User: The target is a PAS domain-containing protein from Alphaproteobacteria.

Target sequence: MPVGTGDIDVPHAKLRALHDFWRQRAGERPLPSRLDFLPEEFAPWMGHIAIADVKHPSLEMTFGLFGAAFVYVNNMDLTGRPVAELPALVSAMILADYRGCVESRQPLYTCRQSVNRDWTHIHRIVLPCSSNGEQVDKLIVGLYTEGGKSPFSG

Starting minibinder: DPFLENLERELQRIPEFSDAQLEAARVALEYFDRHQYAGASPDIRRQFERLRRKYERERRRRERRRQ

A model of the two together, with the target as the first chain:
């Protein structure tokens, strides 16, 4: 195995599995297409997945899928709604992370304190996808909580 | 650009931010600095610099209180 497969360090076991799955579906391509995945194939991460659609050139983003863990963390269901409808400070942070991923074309892992849930850390991975091999047009996002007696820990 | 407008609206409340909220502000400002600052108009750069100063002022205020 080549040393440093070009991948990020993902200390959360479930998110590492999601990252490995995404990488496997890309194969030798830099990025997979969203269409390389069937909905049922996300079953191991059920409830912990969101998918964002990315418009170009504006970089406006809309959630197409918004799993129960995202609903829990944000106290709202944004399925079918703009990412910018997250509470404004949270939306600014999330858009910064998502746009960074779009621009770098590289996965991003973060672990940050929850804005809404005391004593809770949020593990996220943002996985870029491209239907044309050039522009990132979809993001697969995994989320698990740590602490705070959350039902969505890993 | 709604990114910077959203951030400006939120930072009006910065003295009331939790530590998590202050970190979210830092992440957002750092993104703009790395990815958008060089290509931004002078008006947008002035807006960004105003927001950066507001963030730094609050960060320093909290640091002084911990001395």
């Amino acid at each position: 195995m080549p040393v440093g497969t070009g991948d990020i360090d993902v200390p959360h076991a479930k998110l590492r599995a999601l990252h490995d799955f995404w990488r496997q579906r890309a194969g030798e391509r830099p990025l997979p297409s969203r269409l390389d995945f069937l909905p049922e194939e996300f079953a191991p991460w059920m409830g912990h997945i969101a998918i964002a659609d990315v418009k170009h050139p504006s970089l406006e983003m809309t959630f197409g899928l918004f799993g129960a863990a995202f609903v829990y963390v944000n106290n709202m269901d944004l399925t079918g709604r703009p990412v910018a409808e997250l509470p404004a400070l949270v939306s600014a942070m999330i858009l910064a992370d998502y746009r960074g991923c779009v621009e770098s074309r590289q996965p991003l892992y973060t672990c940050r304190q929850s804005v809404n849930r005391d004593w809770t850390h949020i593990h996220r991975i943002v996985l870029p996808c491209s239907s044309n091999g050039e522009q990132v047009d979809k993001l697969i996002v995994g989320l698990y909580t740590e602490g705070g007696k959350s039902p969505f820990s890993g | 650009d709604p990114f910077l407008e959203n951030l400006e609206r939120e930072l009006q409340r910065i003295p009331e931010f939790s530590d998590a909220q202050l970190e979210a502000a830092r992440v957002a400002l750092e993104y703009f600095d790395r990815h958008q600052y060089a290509g931004a108009s002078p008006d947008i750069r002035r807006q960004f610099e105003r927001l950066r100063r507001k963030y730094e002022r609050e960060r320093r205020r909290r640091e002084r209180r911990r001395q």

Model: Binding has not been measured; every structure and effect described here comes from a structure prediction model.

User: What does N6Y/A20L in the binder do?

Model: It is predicted to destabilize the complex greatly. Binder N6, in helix 1, only grazes target A88, while binder A20, in helix 2, rests against target Q113 and V115. The mutant cannot be placed reliably on the target. Both replacements add bulk, but their effects cannot be separated. The starting design remains the incumbent, the best so far.

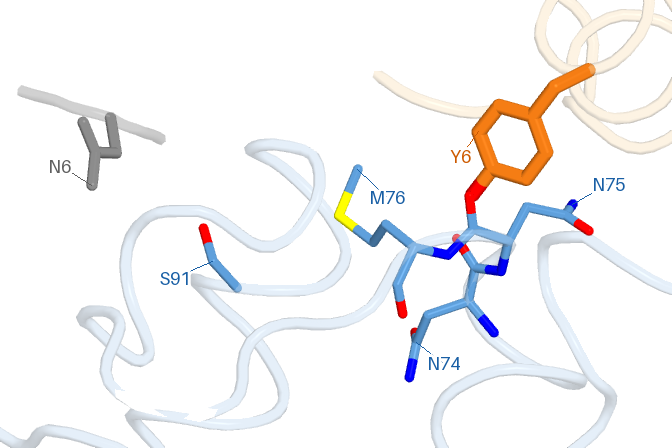
N6Y is overlaid on the incumbent's pose, with the old side chain gray, the new one orange, and target N74, N75, M76 and S91 blue. In every panel, a dashed line is a polar contact in that particular model; some don't hold up in repeat predictions, and the text doesn't count them.

User: What about E10D/Q21A/A24Q?

Model: Strong destabilization is predicted, leaving no dependable pose. All three original residues touch target L89; binder E10 also meets target A88, and binder A24 meets target M93. Shortening positions 10 and 21 may uncover this hydrophobic patch, though no replacement is tested alone.

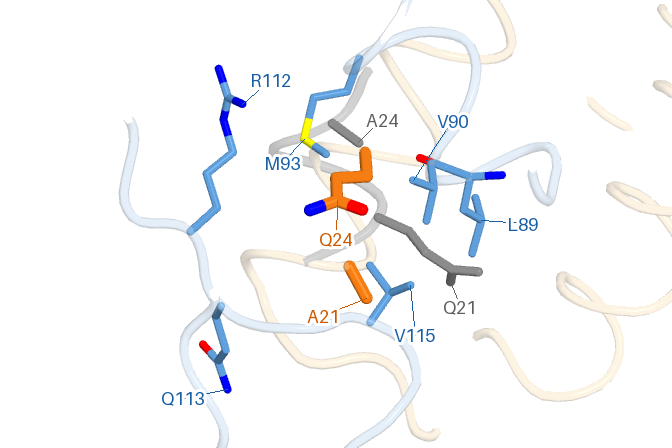
A24Q and Q21A appear with target L89, M93, Q113 and V115.

User: And D1N/V27E?

Model: This pair is predicted to destabilize the complex, and its placement is uncertain. In the incumbent, binder D1 forms a salt bridge with target R99, and binder V27 lies against target M93 and R112. Asparagine removes the bridging charge, while glutamate may sit poorly beside methionine despite the nearby arginine.

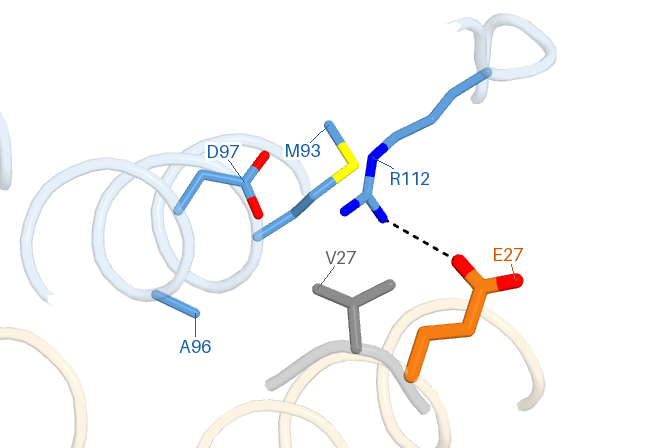
V27E is shown with target M93, A96, D97 and R112.

User: How does Y31K/H35Y fare?

Model: The complex is predicted to be far less stable, with no clear docking. Binder Y31 and H35, in helix 2, both hydrogen-bond to target E103, and the tyrosine also leans on target A96 and R99. Trading that ring for a positive charge near an arginine could contribute.

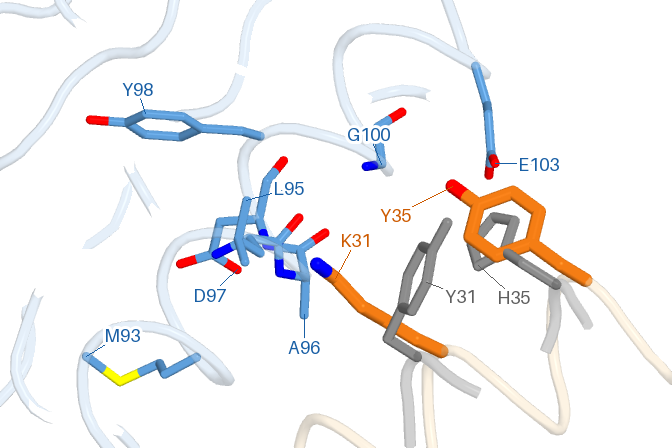
Y31K/H35Y is overlaid on the incumbent's pose near target L95, A96 and E103.

User: What happens with A24R?

Model: It is predicted to stabilize the complex greatly and becomes the incumbent. The alanine touches target L89 and M93. Arginine keeps both, reaches target V115, and hydrogen-bonds to the backbone of target L89 and Q113. Its long stem and polar tip seem suited to hydrophobic side chains bordered by exposed backbone. The binder also shifts: its F3 gains contact with target A88, and its N6 hydrogen-bonds to the backbone of target E85 and L86.

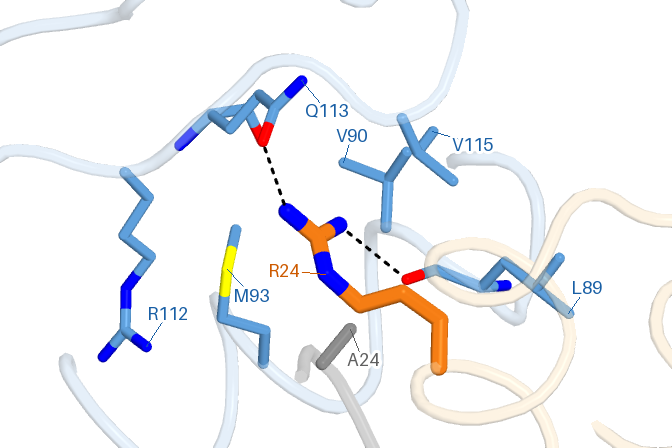
A24R appears with target L89, M93, Q113 and V115.

User: What does A20I/Q36G do to that incumbent?

Model: The prediction is severe destabilization, without a reliable pose. Binder A20 now only brushes target V115, and binder Q36 has no lasting target contact, so the contacts explain little. Glycine may weaken helix 2 by making its backbone more flexible.

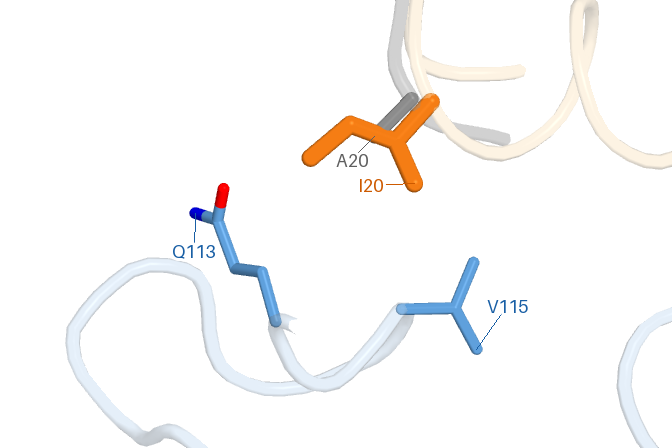
A20I is overlaid on the incumbent's pose beside target Q113 and V115.

User: And F3A/R24A/A25V?

Model: Together they are predicted to destabilize the complex sharply, leaving its arrangement unresolved. The alanines remove the binder's F3 ring from target A88 and A92, along with the reach and hydrogen bonding of its R24. Those losses plausibly matter more than enlarging binder A25, which skims target L89.

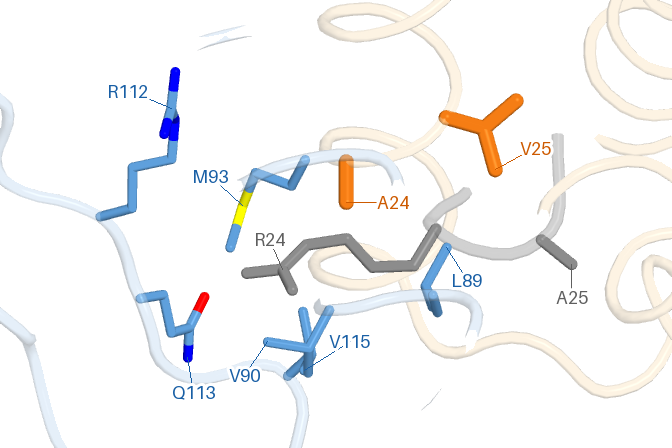
R24A and A25V are shown with target L89, M93, Q113 and V115.

User: What about F3R/E10V/A28L?

Model: A much less stable complex is predicted, with no settled placement. Binder E10 lies against target P87 and A88 and hydrogen-bonds to the backbone of target A88 and L89, which valine's side chain cannot do. F3R brings charge to target A88 and A92, and A28L adds bulk near the same pair. Any of these could hurt.

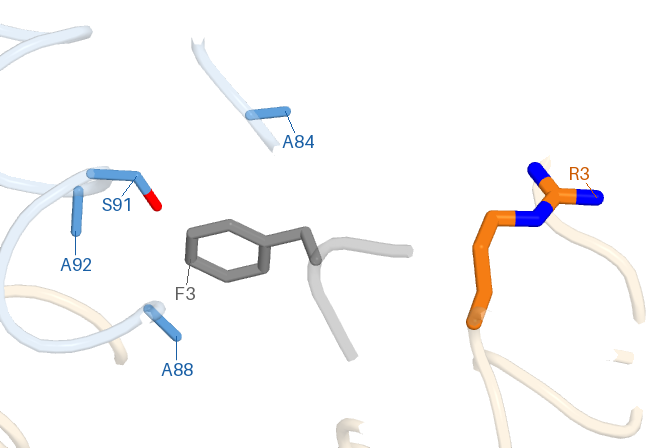
F3R is overlaid on the incumbent's pose near target A84, A88, S91 and A92.

User: How about D33A/Q47R?

Model: This mutant is predicted to stabilize the complex, and both replacements join A24R in the incumbent. Neither binder position, 33 in helix 2 or 47 in helix 3, has steady target contact before or after. The contacts do not explain the gain; an effect on the binder's own fold is possible.

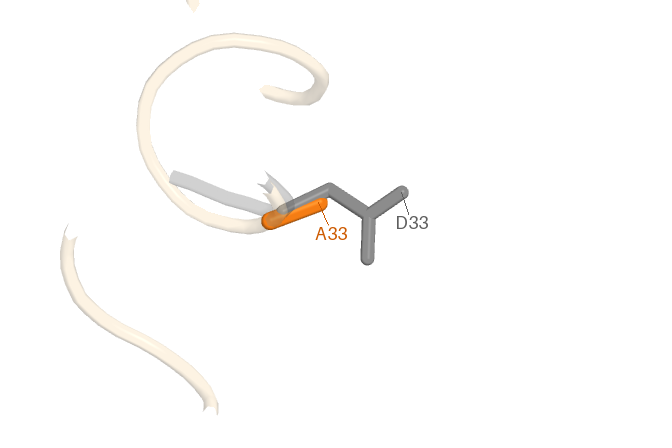
D33A is shown, with no target residue close enough to draw.

User: What does L7V do?

Model: It is predicted to destabilize the complex strongly. Binder L7, in helix 1, rests on target A88, and the shorter valine loses that contact. The pose shifts, separating binder P2 from target A84 and binder F3 from target A88, and breaking binder N6's hydrogen bond to the target E85 backbone. Leucine's reach apparently helps seat the helix.

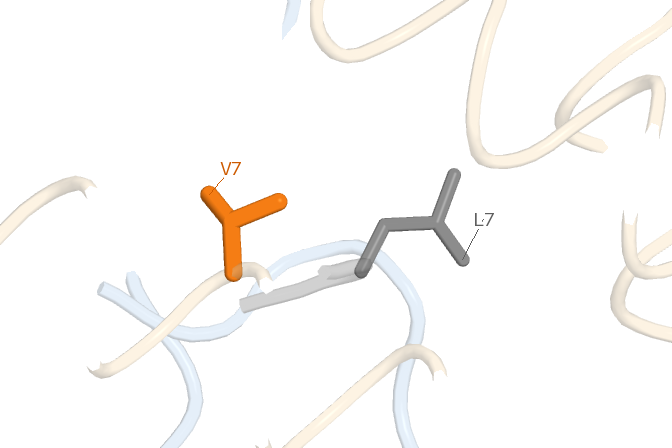
L7V is shown with the old binder overlaid on the new pose and no target residue near enough to draw.

User: And P2L/Y31A/H35R?

Model: Predicted stability falls steeply, and no trustworthy pose emerges. Binder P2 touches target A84 and E85. Binder Y31 now spans target A92, L95, A96 and R99, while binder H35 hydrogen-bonds to that arginine. Removing the broad ring and setting arginine against arginine are both plausible costs.

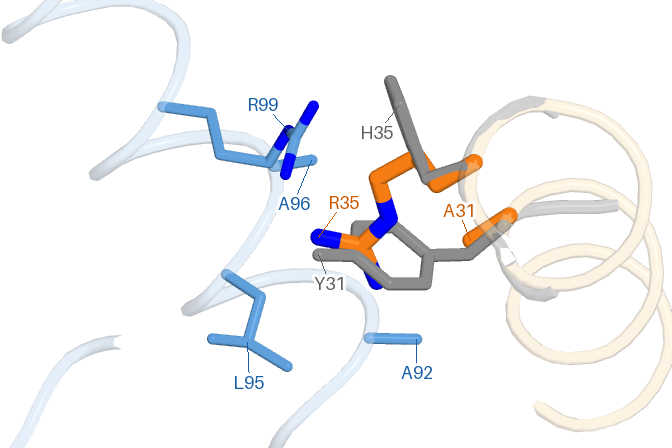
Y31A and H35R are overlaid on the incumbent's pose beside target A92, L95, A96 and R99.

User: What happens with E10L/A25I?

Model: The pair is predicted to destabilize the complex heavily, with docking left uncertain. Leucine cannot reproduce binder E10's hydrogen bonds to the backbone of target A88 and L89. Isoleucine may also crowd target L89, which binder A25 only just reaches.

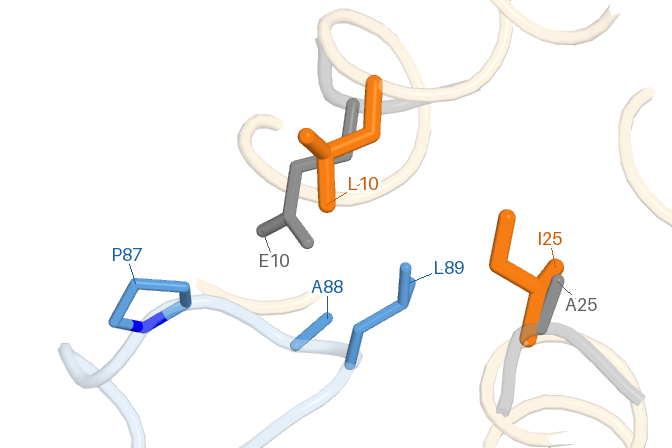
E10L/A25I is overlaid on the incumbent's pose near target P87, A88 and L89.

User: How does P2L/A20I/R59L fare?

Model: Stabilization is predicted, so all three enter the incumbent. Binder L2 keeps proline's contacts with target A84 and E85. Binder I20 sits against target Q113 and V115, where alanine merely brushed the valine. Binder position 59, in helix 3, still has no steady contact, and binder N6 loses its bond to the target E85 backbone. The added packing may help, but no replacement is isolated. P2L and A20I each appeared in a rejected mutant, which suggests their companions caused those losses.

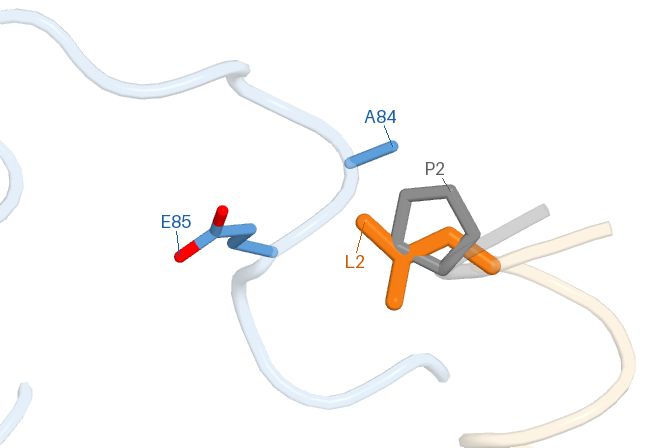
P2L appears with target A84 and E85.

User: What about E10W?

Model: Tryptophan is predicted to destabilize the complex greatly, giving no credible pose. The binder's glutamate fits against target P87 and A88 and bonds to the backbone of target A88 and L89. A bulky ring probably cannot match that fit or accept those hydrogen bonds.

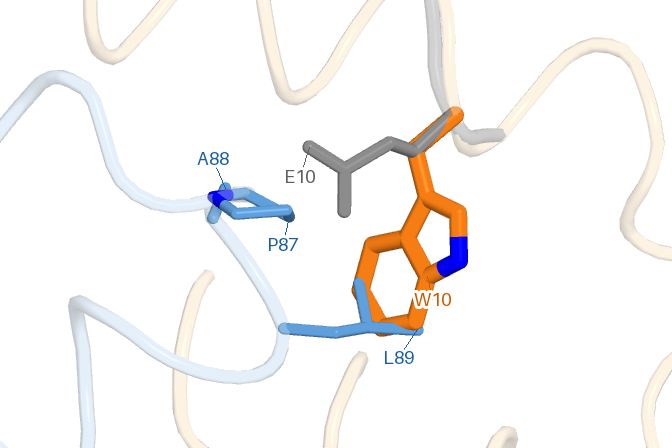
E10W is overlaid on the incumbent's pose beside target P87, A88 and L89.

User: And F3V/N6Y/H35E?

Model: The model predicts major destabilization and cannot place the binder with confidence. Valine offers target A88 and A92 less surface than binder F3, and tyrosine may not fit where binder N6 hydrogen-bonds to the backbone of target A84 and L86. Glutamate could in principle pair with target R99, binder H35's partner, but its own effect is unknown.

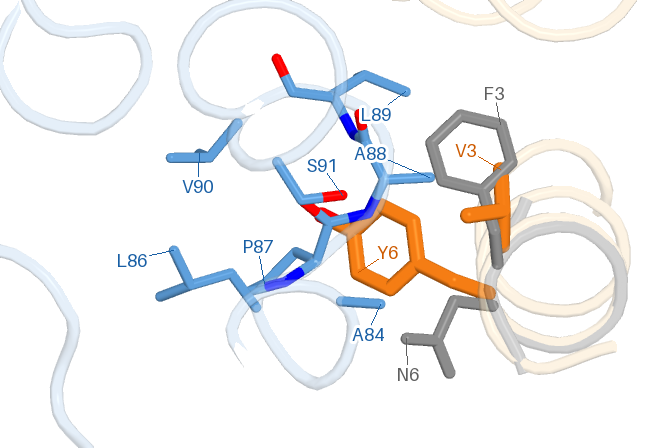
N6Y and F3V are overlaid on the incumbent's pose near target A84, L86, A88 and S91.

User: What does R24A do?

Model: This reversal is predicted to destabilize the complex, so arginine stays. Alanine still touches target L89 but loses target M93, V115 and the hydrogen bond to the Q113 backbone, supporting the idea that reach matters here.

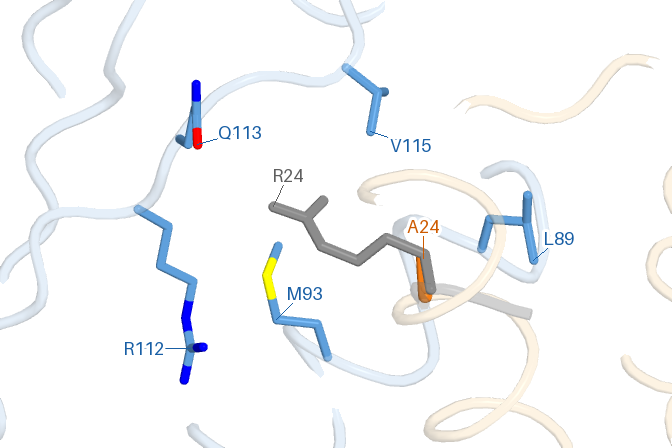
R24A is shown with target L89, M93, Q113 and V115.

User: Which design is best overall?

Model: The incumbent carrying P2L/A20I/A24R/D33A/Q47R/R59L. It is predicted to form a far more stable complex than the starting design, with a confidently modelled interface.

Final sequence: DLFLENLERELQRIPEFSDIQLERARVALEYFARHQYAGASPDIRRRFERLRRKYERELRRRERRRQ

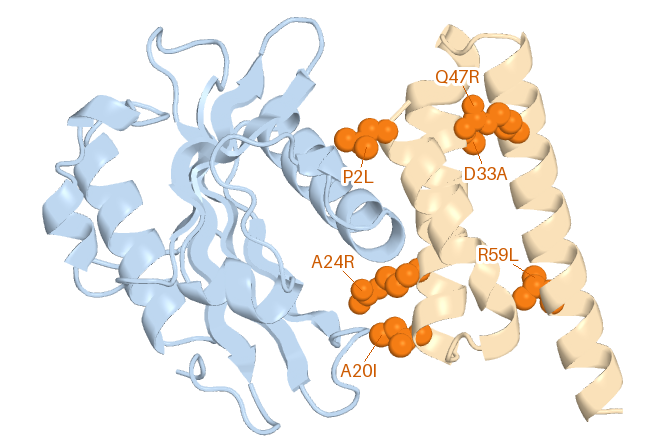
The final complex is shown with the target pale blue, the binder pale orange, and side chains that differ from the start as orange spheres.

User: What does this target want from a binder?

Model: The predictions favor hydrophobic packing around target A88, L89, A92 and M93, combined with hydrogen bonds to the target backbone. Single replacements give the clearest evidence: binder position 24 favors a long arginine over alanine, position 7 leucine over valine, and position 10 a backbone-bonding glutamate over tryptophan.

Contacts and combined replacements more tentatively favor aromatic rings at binder positions 3 and 31, a small polar asparagine at 6, and histidine at 35 beside target R99. Hydrophobic side chains at binder positions 2, 17 and 20 complete the interface.

The predictions argue against shortening binder L7 or R24, or giving up the hydrogen bonds of its E10. With less certainty, they also discourage removing the aromatic rings, adding positive charge near target R99, and putting glycine in helix 2.